# Swapping residues in a nanobody against a Salmonella cytoplasmic protein

The target was a cytoplasmic protein from Salmonella enterica, possibly a single domain of it: MCRGLQEQGDDLTLPRAIDYYATLPTEVAARDLAQDIAALPYGITLVSIRMNDPQQGFMASFISTDAPQQWHMTEITCQLTDLAEKHGGSFDGWGAPVVQA

The starting nanobody, numbered sequentially rather than by an antibody scheme, was: QVQLQESGGGLVQAGGSLTLSCAVSGLTVSSATVGWFRQAPGKEREFVAAITAIEGRTYYTDSVKGRFTISRDNAKNTVFLQMNSLKPEDTAVYYCAATRWYFYGRRWFESWFGYWGQGTQVTVSS

In silico complex, binder last:
């Protein structure tokens, strides 16, 4: 079951860059994940695929411009989790700058 | 001029408790994600706990769940790590780290944190 998010106040309602992270066992799996993510209607695009430490696979990083509201992010992260697992990997999480800071 | 200053480390017997503090200046703790990392002798630095910007969601590595509690006091601009039921395996230098980002997820990388304290030694004797 995908992990839920709680709604945060007004400072999460403004659009901002959102980074997403996944770990895949191979570069090919990471590129295949990237194709699946690009087909989603959220405007999430691949930034990089980088080898972690030599025995920890590849980290795929993605970006979108969006407002990270709880219900929206729950839907997105559930789908990213399912897609990462389809390719033998895992969805690691997402991050965004704090706008009012 | 972001500065993080850890305090509260020391020597304690197994089963005991310690509270670590991370006093933050140049950065508002409620607008930052603050974490604790630790490095035992001869080992890589590892994630211990984090409290996220804004809503203050907390995360813990598995080996400390139920024993450690991270919290923050916005008025004092300070983050705390309450460590209970300490074990010799918890012996390490504990580092406070901070970033101006909000994170949600299951893995926590030290590369996400741009600001670091100097560390405080925690030694748990048997």
């Amino acid at each position: 079951m995908c992990r839920g998010l709680q709604e945060q106040g007004d400072d999460l309602t403004l659009p901002r860059a959102i980074d997403y992270y996944a770990t895949l066992p191979t570069e090919v799996a990471a590129r295949d994940l990237a194709q699946d993510i690009a087909a989603l209607p959220y405007g999430i695009t691949l930034v990089s695929i980088r080898m972690n430490d030599p025995q920890q696979g590849f980290m795929a990083s993605f970006i979108s411009t969006d407002a990270p509201q709880q219900w929206h992010m729950t839907e997105i992260t559930c789908q990213l989790t399912d897609l990462a697992e389809k390719h033998g990997g895992s969805f690691d999480g997402w991050g965004a700058p704090v706008v009012q800071a | 001029q972001v500065q993080l200053q850890e305090s509260g480390g020391g020597l304690v017997q197994a089963g005991g408790s310690l509270t670590l503090s991370c006093a933050v200046s140049g950065l508002t703790v409620s607008s930052a994600t603050v974490g604790w990392f630790r490095q035992a002798p001869g080992k890589e630095r590892e994630f211990v706990a984090a409290i996220t910007a804004i809503e203050g969601r907390t995360y813990y590595t598995d080996s400390v769940k139920g024993r450690f509690t991270i919290s923050r006091d916005n008025a004092k601009n300070t983050v705390f790590l309450q460590m209970n039921s300490l074990k010799p395996e918890d012996t390490a230098v504990y580092y406070c780290a901070a970033t101006r980002w909000y994170f949600y997820g299951r893995r926590w990388f030290e590369s996400w944190f741009g600001y670091w304290g100097q560390g405080t030694q925690v030694t748990v004797s048997s």

All structures and effects on binding were computed, and none was tested by experiment.

Step 1. With Y to K at position 102, in CDR3, the binder was predicted to bind less avidly. The tyrosine had rested against target W94 and shared a backbone hydrogen bond with target A96. The lysine variant could not be placed reliably, so lost aromatic packing was only a plausible cause. The starting sequence remained the working design.

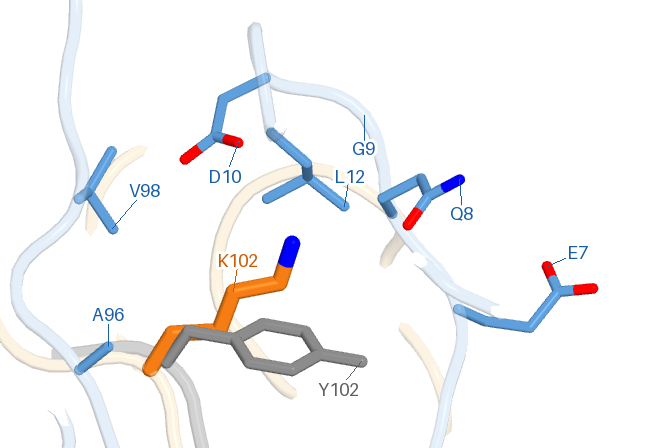
Y to K at position 102 near target L12, A96 and V98, with the old side chain gray, the new one orange and target residues blue. These views use one predicted model apiece and draw its polar contacts as dashes; the description keeps to bonds found in a majority of the models.

Step 2. For predicted binding, I to S at position 54, in CDR2, was detrimental. Isoleucine had lain against target Q8, L12 and V98. Serine kept Q8 and hydrogen-bonded to target E7 and the G4 backbone, but left both hydrophobic partners. The new polar contacts apparently did not repay that loss, and the swap was dropped.

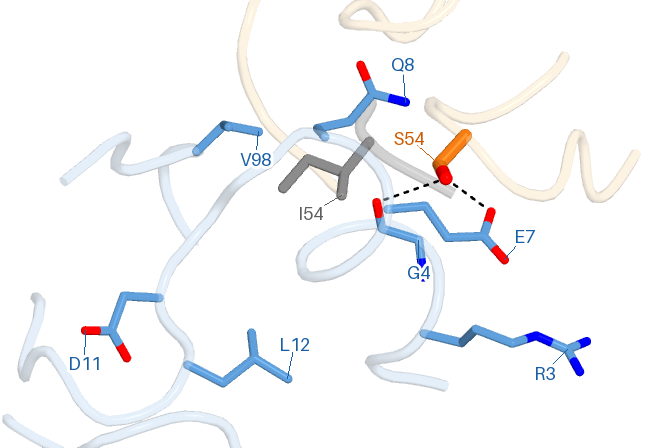
I to S at position 54, with target G4, E7, Q8, L12 and V98.

Step 3. Together, E to Q at position 55 and W to I at position 112 appeared highly detrimental to modeled binding. Binder E55 had no lasting partner, whereas W112 had leaned on target Y21. That made the lost ring the likelier cause, but the swaps were not separated and the variant's placement was uncertain. Neither was kept.

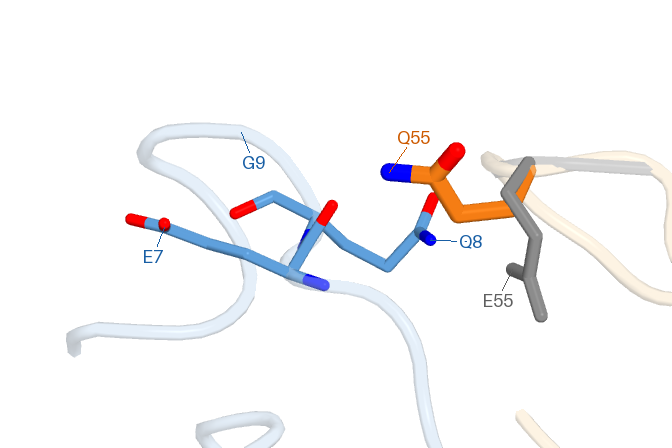
E to Q at position 55, overlaid on the earlier design's pose, with target E7, Q8 and G9.

Step 4. As for E to D at position 55 with Y to K at position 104, the binder ended up binding better in the prediction. D55 only grazed target E7. K104 preserved the backbone hydrogen bond and packing with target W94 while giving up tyrosine's contacts with target R3 and L5, and binder F109 gained contact with target D92. Neither swap could be credited alone, and both entered the working design.

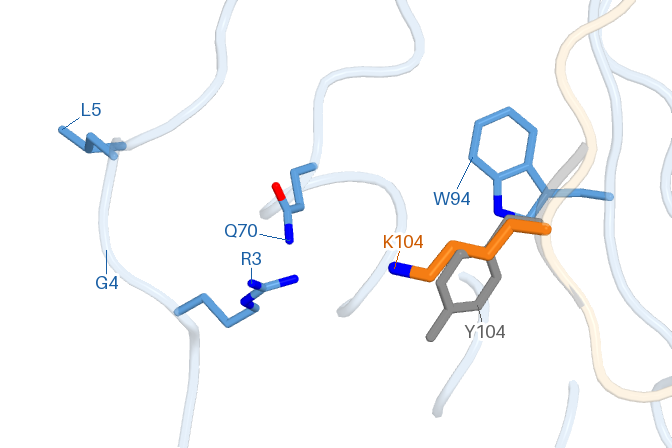
Y to K at position 104, with target R3, L5 and W94.

Step 5. The predicted affinity with Y to R at position 102, set against the working design, came out far behind. As with lysine, no dependable bound structure emerged. A flexible, charged chain was presumably a poor substitute for a ring beside target W94, and tyrosine stayed.

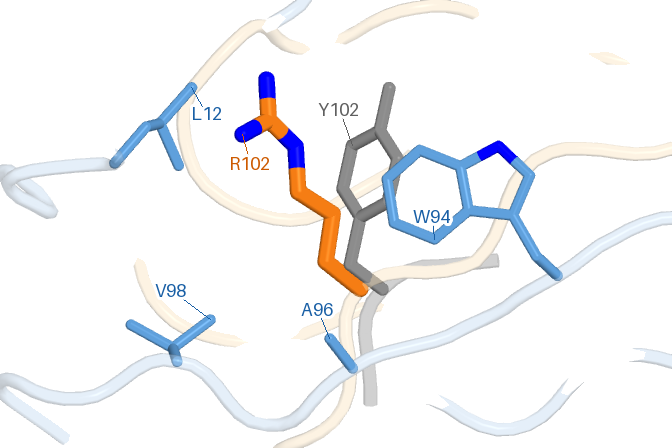
Y to R at position 102, with target L12, W94 and A96.

Step 6. On swapping Y to F at position 102 and F to Y at position 109, predicted binding went down. F102 kept tyrosine's contacts and added packing with target L12, P68, A96 and P97. Y109 stayed against target M59 and D92 and added a hydrogen bond to D92. These richer contacts did not explain the decline, and the pair was discarded.

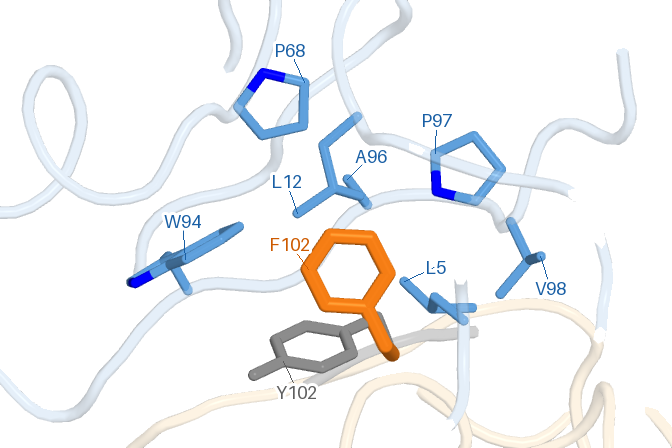
Y to F at position 102, with target L12, P68, W94 and P97.

Step 7. With R to Q at position 57, F to S at position 103 and G to F at position 105, the binder was expected to bind far less avidly. Position 57 lost a faint contact with target Q70, and S103 merely brushed target G95, where phenylalanine had packed. F105 reached target Y21, G93 and W94. Lost packing at 103 or crowding at 105 could have been responsible, and none was retained.

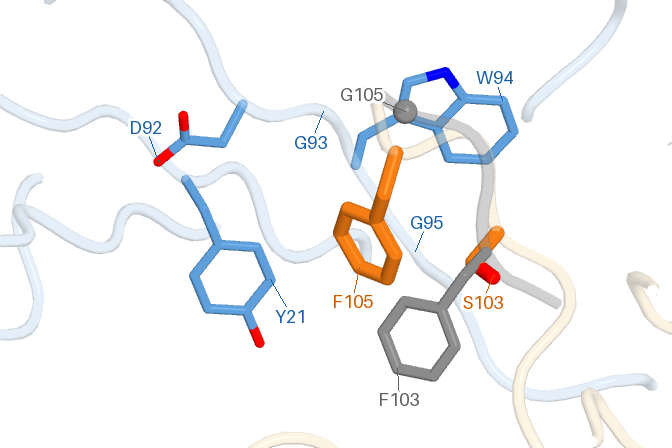
G to F at position 105 and F to S at position 103, with target Y21, G93, W94 and G95.

Step 8. For modeled binding, G to E at position 105 with W to F at position 112 was detrimental. E105 pressed against target Y21 and G93, F112 still met Y21, and binder F109 lost target D92. This second setback involving a side chain at 105 suggested that glycine suited the spot, although the smaller ring at 112 may have contributed. Both swaps were dropped.

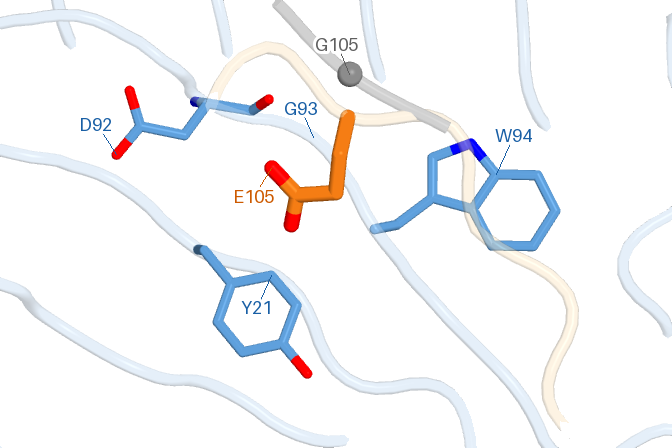
G to E at position 105, with target Y21, D92 and G93.

Step 9. I to R at position 54 appeared strongly detrimental to computed binding. Arginine held on to target V98 but lost L12, which serine had also lost. Both single swaps pointed to a preference for a nonpolar side chain between these two hydrophobic residues, and isoleucine stayed.

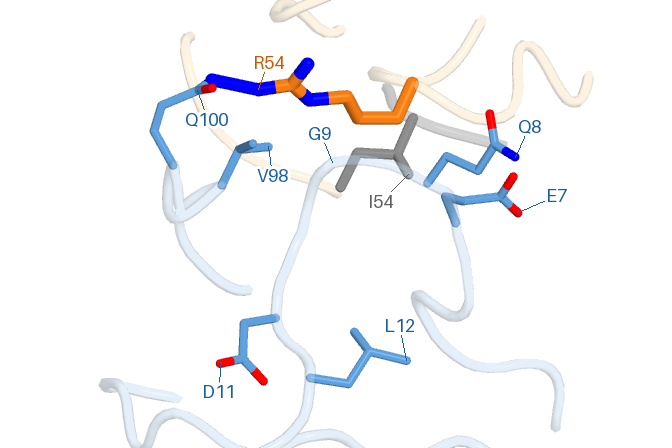
I to R at position 54, with target Q8, L12 and V98.

Step 10. As for I to L at position 54, K to D at position 104 and F to Y at position 109, the binder ended up with better predicted binding. L54 maintained contact with target L12 and V98. D104 engaged target W94 just as lysine had, despite the reversed charge, which made sense for a hydrogen bond formed by the backbone. Y109 added a hydrogen bond to target D92, a plausible benefit of its hydroxyl that was not isolated. All three joined the working design.

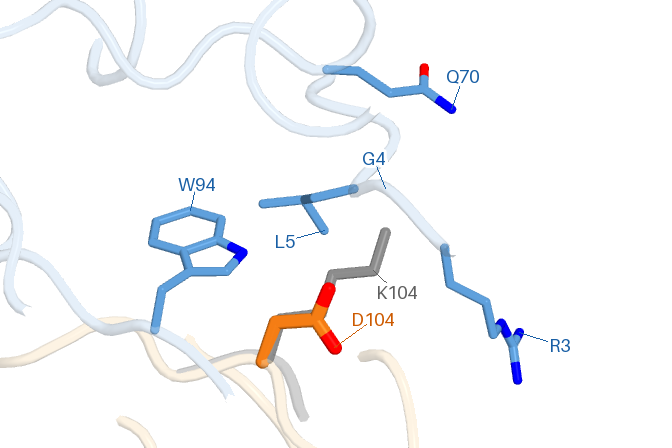
K to D at position 104, with target R3, Q70 and W94.

Step 11. The computed affinity with G to D at position 114, in CDR3, came out ahead of the working design. Neither residue touched the target consistently, so contacts offered no explanation. An effect on loop flexibility or overall charge was conceivable. The swap was carried forward.

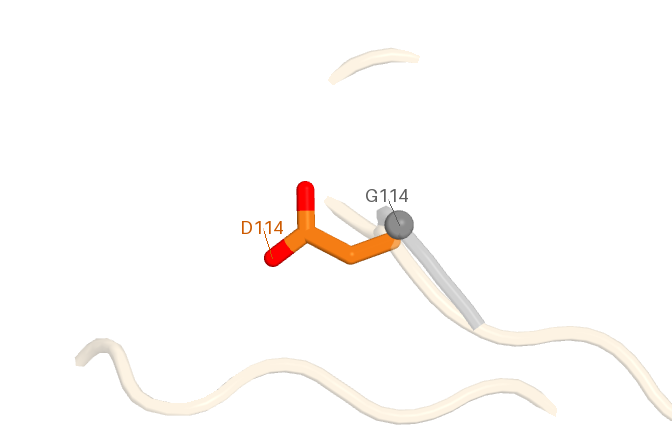
G to D at position 114, with no target residue near enough to draw.

Step 12. On swapping R to K at position 57, predicted binding stayed about level. Arginine's glancing contact with target Q70 disappeared, and binder Y109 picked up a hydrogen bond to target T23. This peripheral position seemed to accept either positive side chain, and the working design kept arginine.

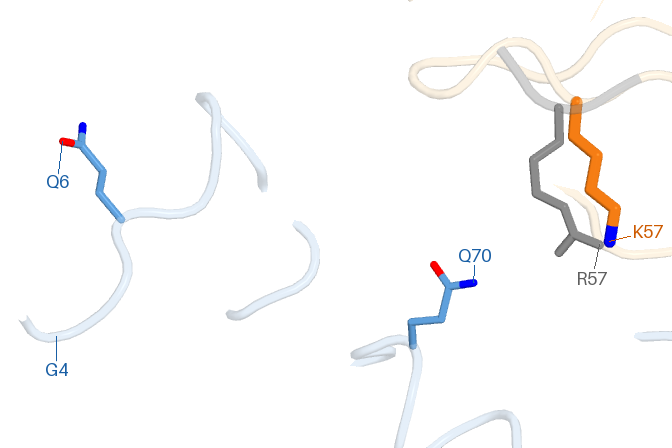
R to K at position 57, with target G4, Q6 and Q70.

Step 13. With D to G at position 55 and Y to S at position 109, the binder was predicted to bind much less avidly. G55 only skimmed target G4, while the short serine lost tyrosine's contacts with target M59 and D92. Binder L54 moved from target L12 toward G4, L5 and Q8, and binder R107 lost its backbone bond to target D92. Removing the ring probably mattered, though a looser CDR2 might have too. Neither swap was kept.

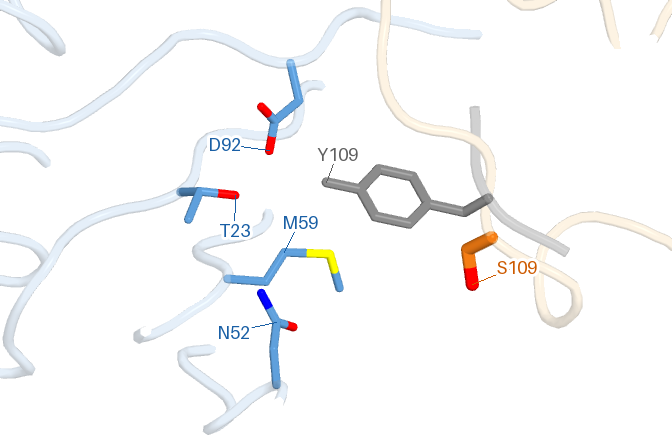
Y to S at position 109, with target T23, M59 and D92.

Step 14. For predicted binding, combining L to F at position 54, Y to R at position 102 and R to Q at position 107 was severely detrimental. F54 traded target L12 for Q8, G9 and D10, and R102 left target W94. Neutral Q107 kept the backbone bond to target D92 but lost arginine's salt bridge there and its hydrogen bond to target T23. Any of these losses could have counted, and the set was rejected.

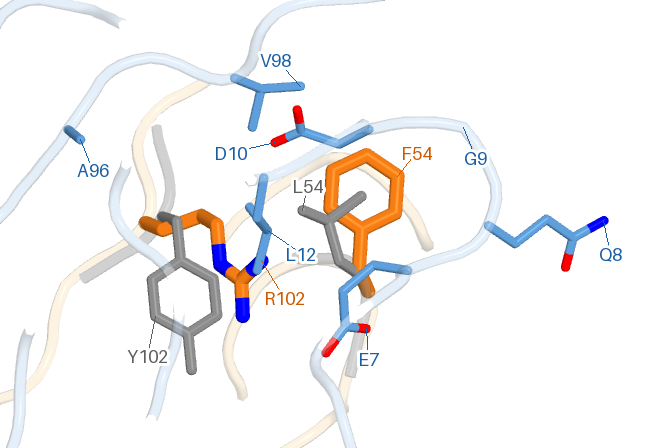
Y to R at position 102 and L to F at position 54, with target Q8, D10, L12 and V98.

Step 15. L to M at position 54, Y to F at position 102 and R to M at position 106 together appeared detrimental to modeled binding. M54 kept target V98 but exchanged L12 for L5, Q8 and D10, so being nonpolar did not guarantee the same fit. Positions 102 and 106 preserved their contacts, yet binder R107 lost its hydrogen bond to target T23 and salt bridge to D92. The cause remained unresolved, and the working design stood.

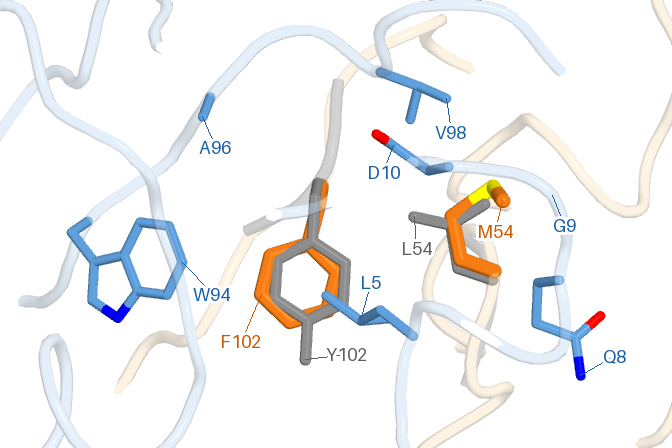
L to M at position 54 and Y to F at position 102, with target L5, Q8, W94 and V98.

Step 16. As for A to N at position 53, W to L at position 101 and W to K at position 112, the binder ended up binding far worse in the prediction. N53 lost a marginal contact with target V98, and K112 hydrogen-bonded to target Y21. W101 had covered target D19, G95, A96 and P97, whereas leucine reached only P97. The binder shifted, losing backbone bonds from its R100 and R107 and contact between its L54 and target L12. One or both tryptophans may have anchored the loop, and all three swaps were dropped.

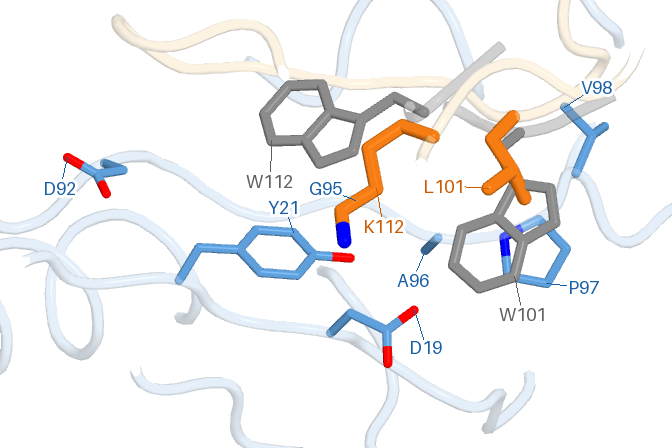
W to L at position 101 and W to K at position 112, with target D19, Y21 and P97.

Step 17. The predicted affinity with Y to F at position 102 alone came out behind the working design. Phenylalanine retained target W94 and the backbone bond to A96, and also met target L5 and L12, while binder L54 lost L12. Tyrosine's hydroxyl showed no hydrogen bond to the target, so it may have helped indirectly by positioning the ring. Tyrosine was retained.

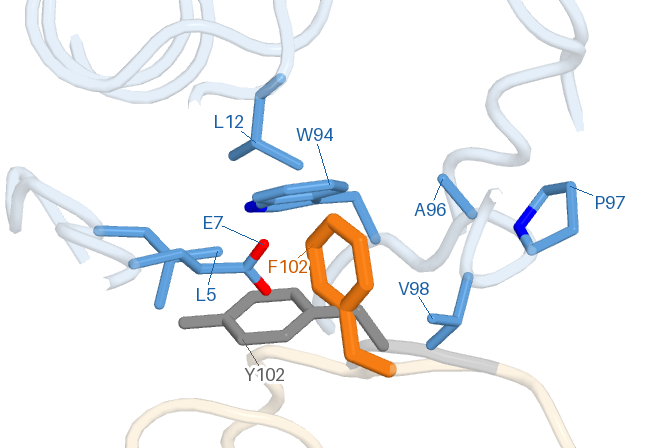
Y to F at position 102, with target L5, L12, W94 and A96.

Step 18. On swapping Y to L at position 102, D to Y at position 104 and Y to T at position 109, computed binding went down. L102 and Y104 preserved their backbone bonds and packing with target W94. T109 lost target M59 and D92, and binder R107 lost its hydrogen bonds to target T23 and the D92 backbone. This echo of serine at 109 suggested that the ring also steadied R107. None of the swaps was adopted.

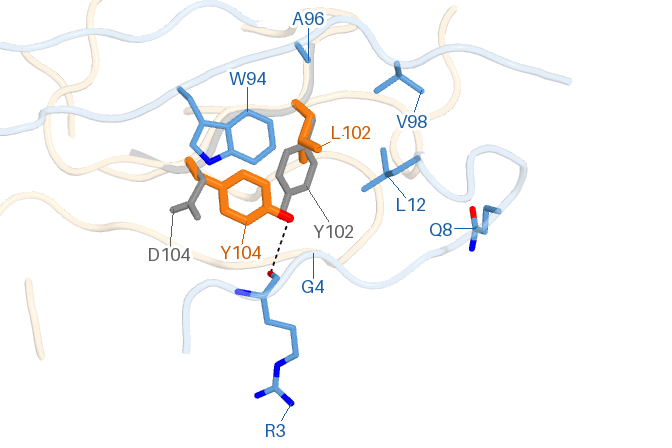
Y to L at position 102 and D to Y at position 104, with target L12, W94 and A96.

Step 19. With D to T at position 55, W to L at position 101 and R to N at position 107, the binder was expected to bind far less avidly. Position 55 still had no stable partner, and L101 gave up target D19 and G95. N107 hydrogen-bonded to target D92 but lacked the salt bridge and the bond to target T23. The smaller surface at 101 and missing charge at 107 were both likely costs, and the set was discarded.

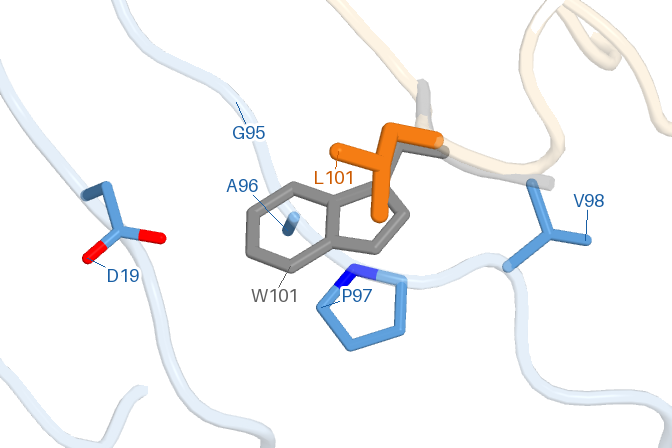
W to L at position 101, with target D19, G95, A96 and P97.

The best design was the one reached in step 11, carrying L54, D55, D104, Y109 and D114. Its interface was modeled with confidence, and it was predicted to bind far better than the start.

Its sequence was: QVQLQESGGGLVQAGGSLTLSCAVSGLTVSSATVGWFRQAPGKEREFVAAITALDGRTYYTDSVKGRFTISRDNAKNTVFLQMNSLKPEDTAVYYCAATRWYFDGRRWYESWFDYWGQGTQVTVSS

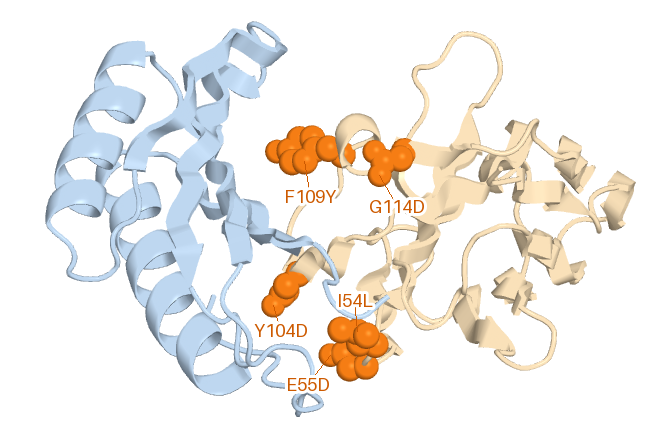
The final complex, with the target pale blue, the binder pale orange and side chains differing from the start as orange spheres.

The predictions favored a CDR3 laid along a target strand, with binder positions 100, 102, 104, 106 and 107 making backbone hydrogen bonds to target V98, A96, W94 and D92. Around that spine, single swaps gave the clearest support for tyrosine at 102 beside target W94 and a branched hydrophobic residue at 54 spanning target L12 and V98. Aspartate at 114 also helped, without direct contact.

Combined swaps suggested keeping binder W101 over target G95 to P97, F103 on target G95, W112 on target Y21, and both R107 and Y109 beside target D92. Position 104 tolerated either charge. The predictions disfavored positive charge or phenylalanine at 102, serine or arginine at 54 and, less certainly, added bulk at 105, neutral residues at 107 and smaller replacements for the aromatic side chains.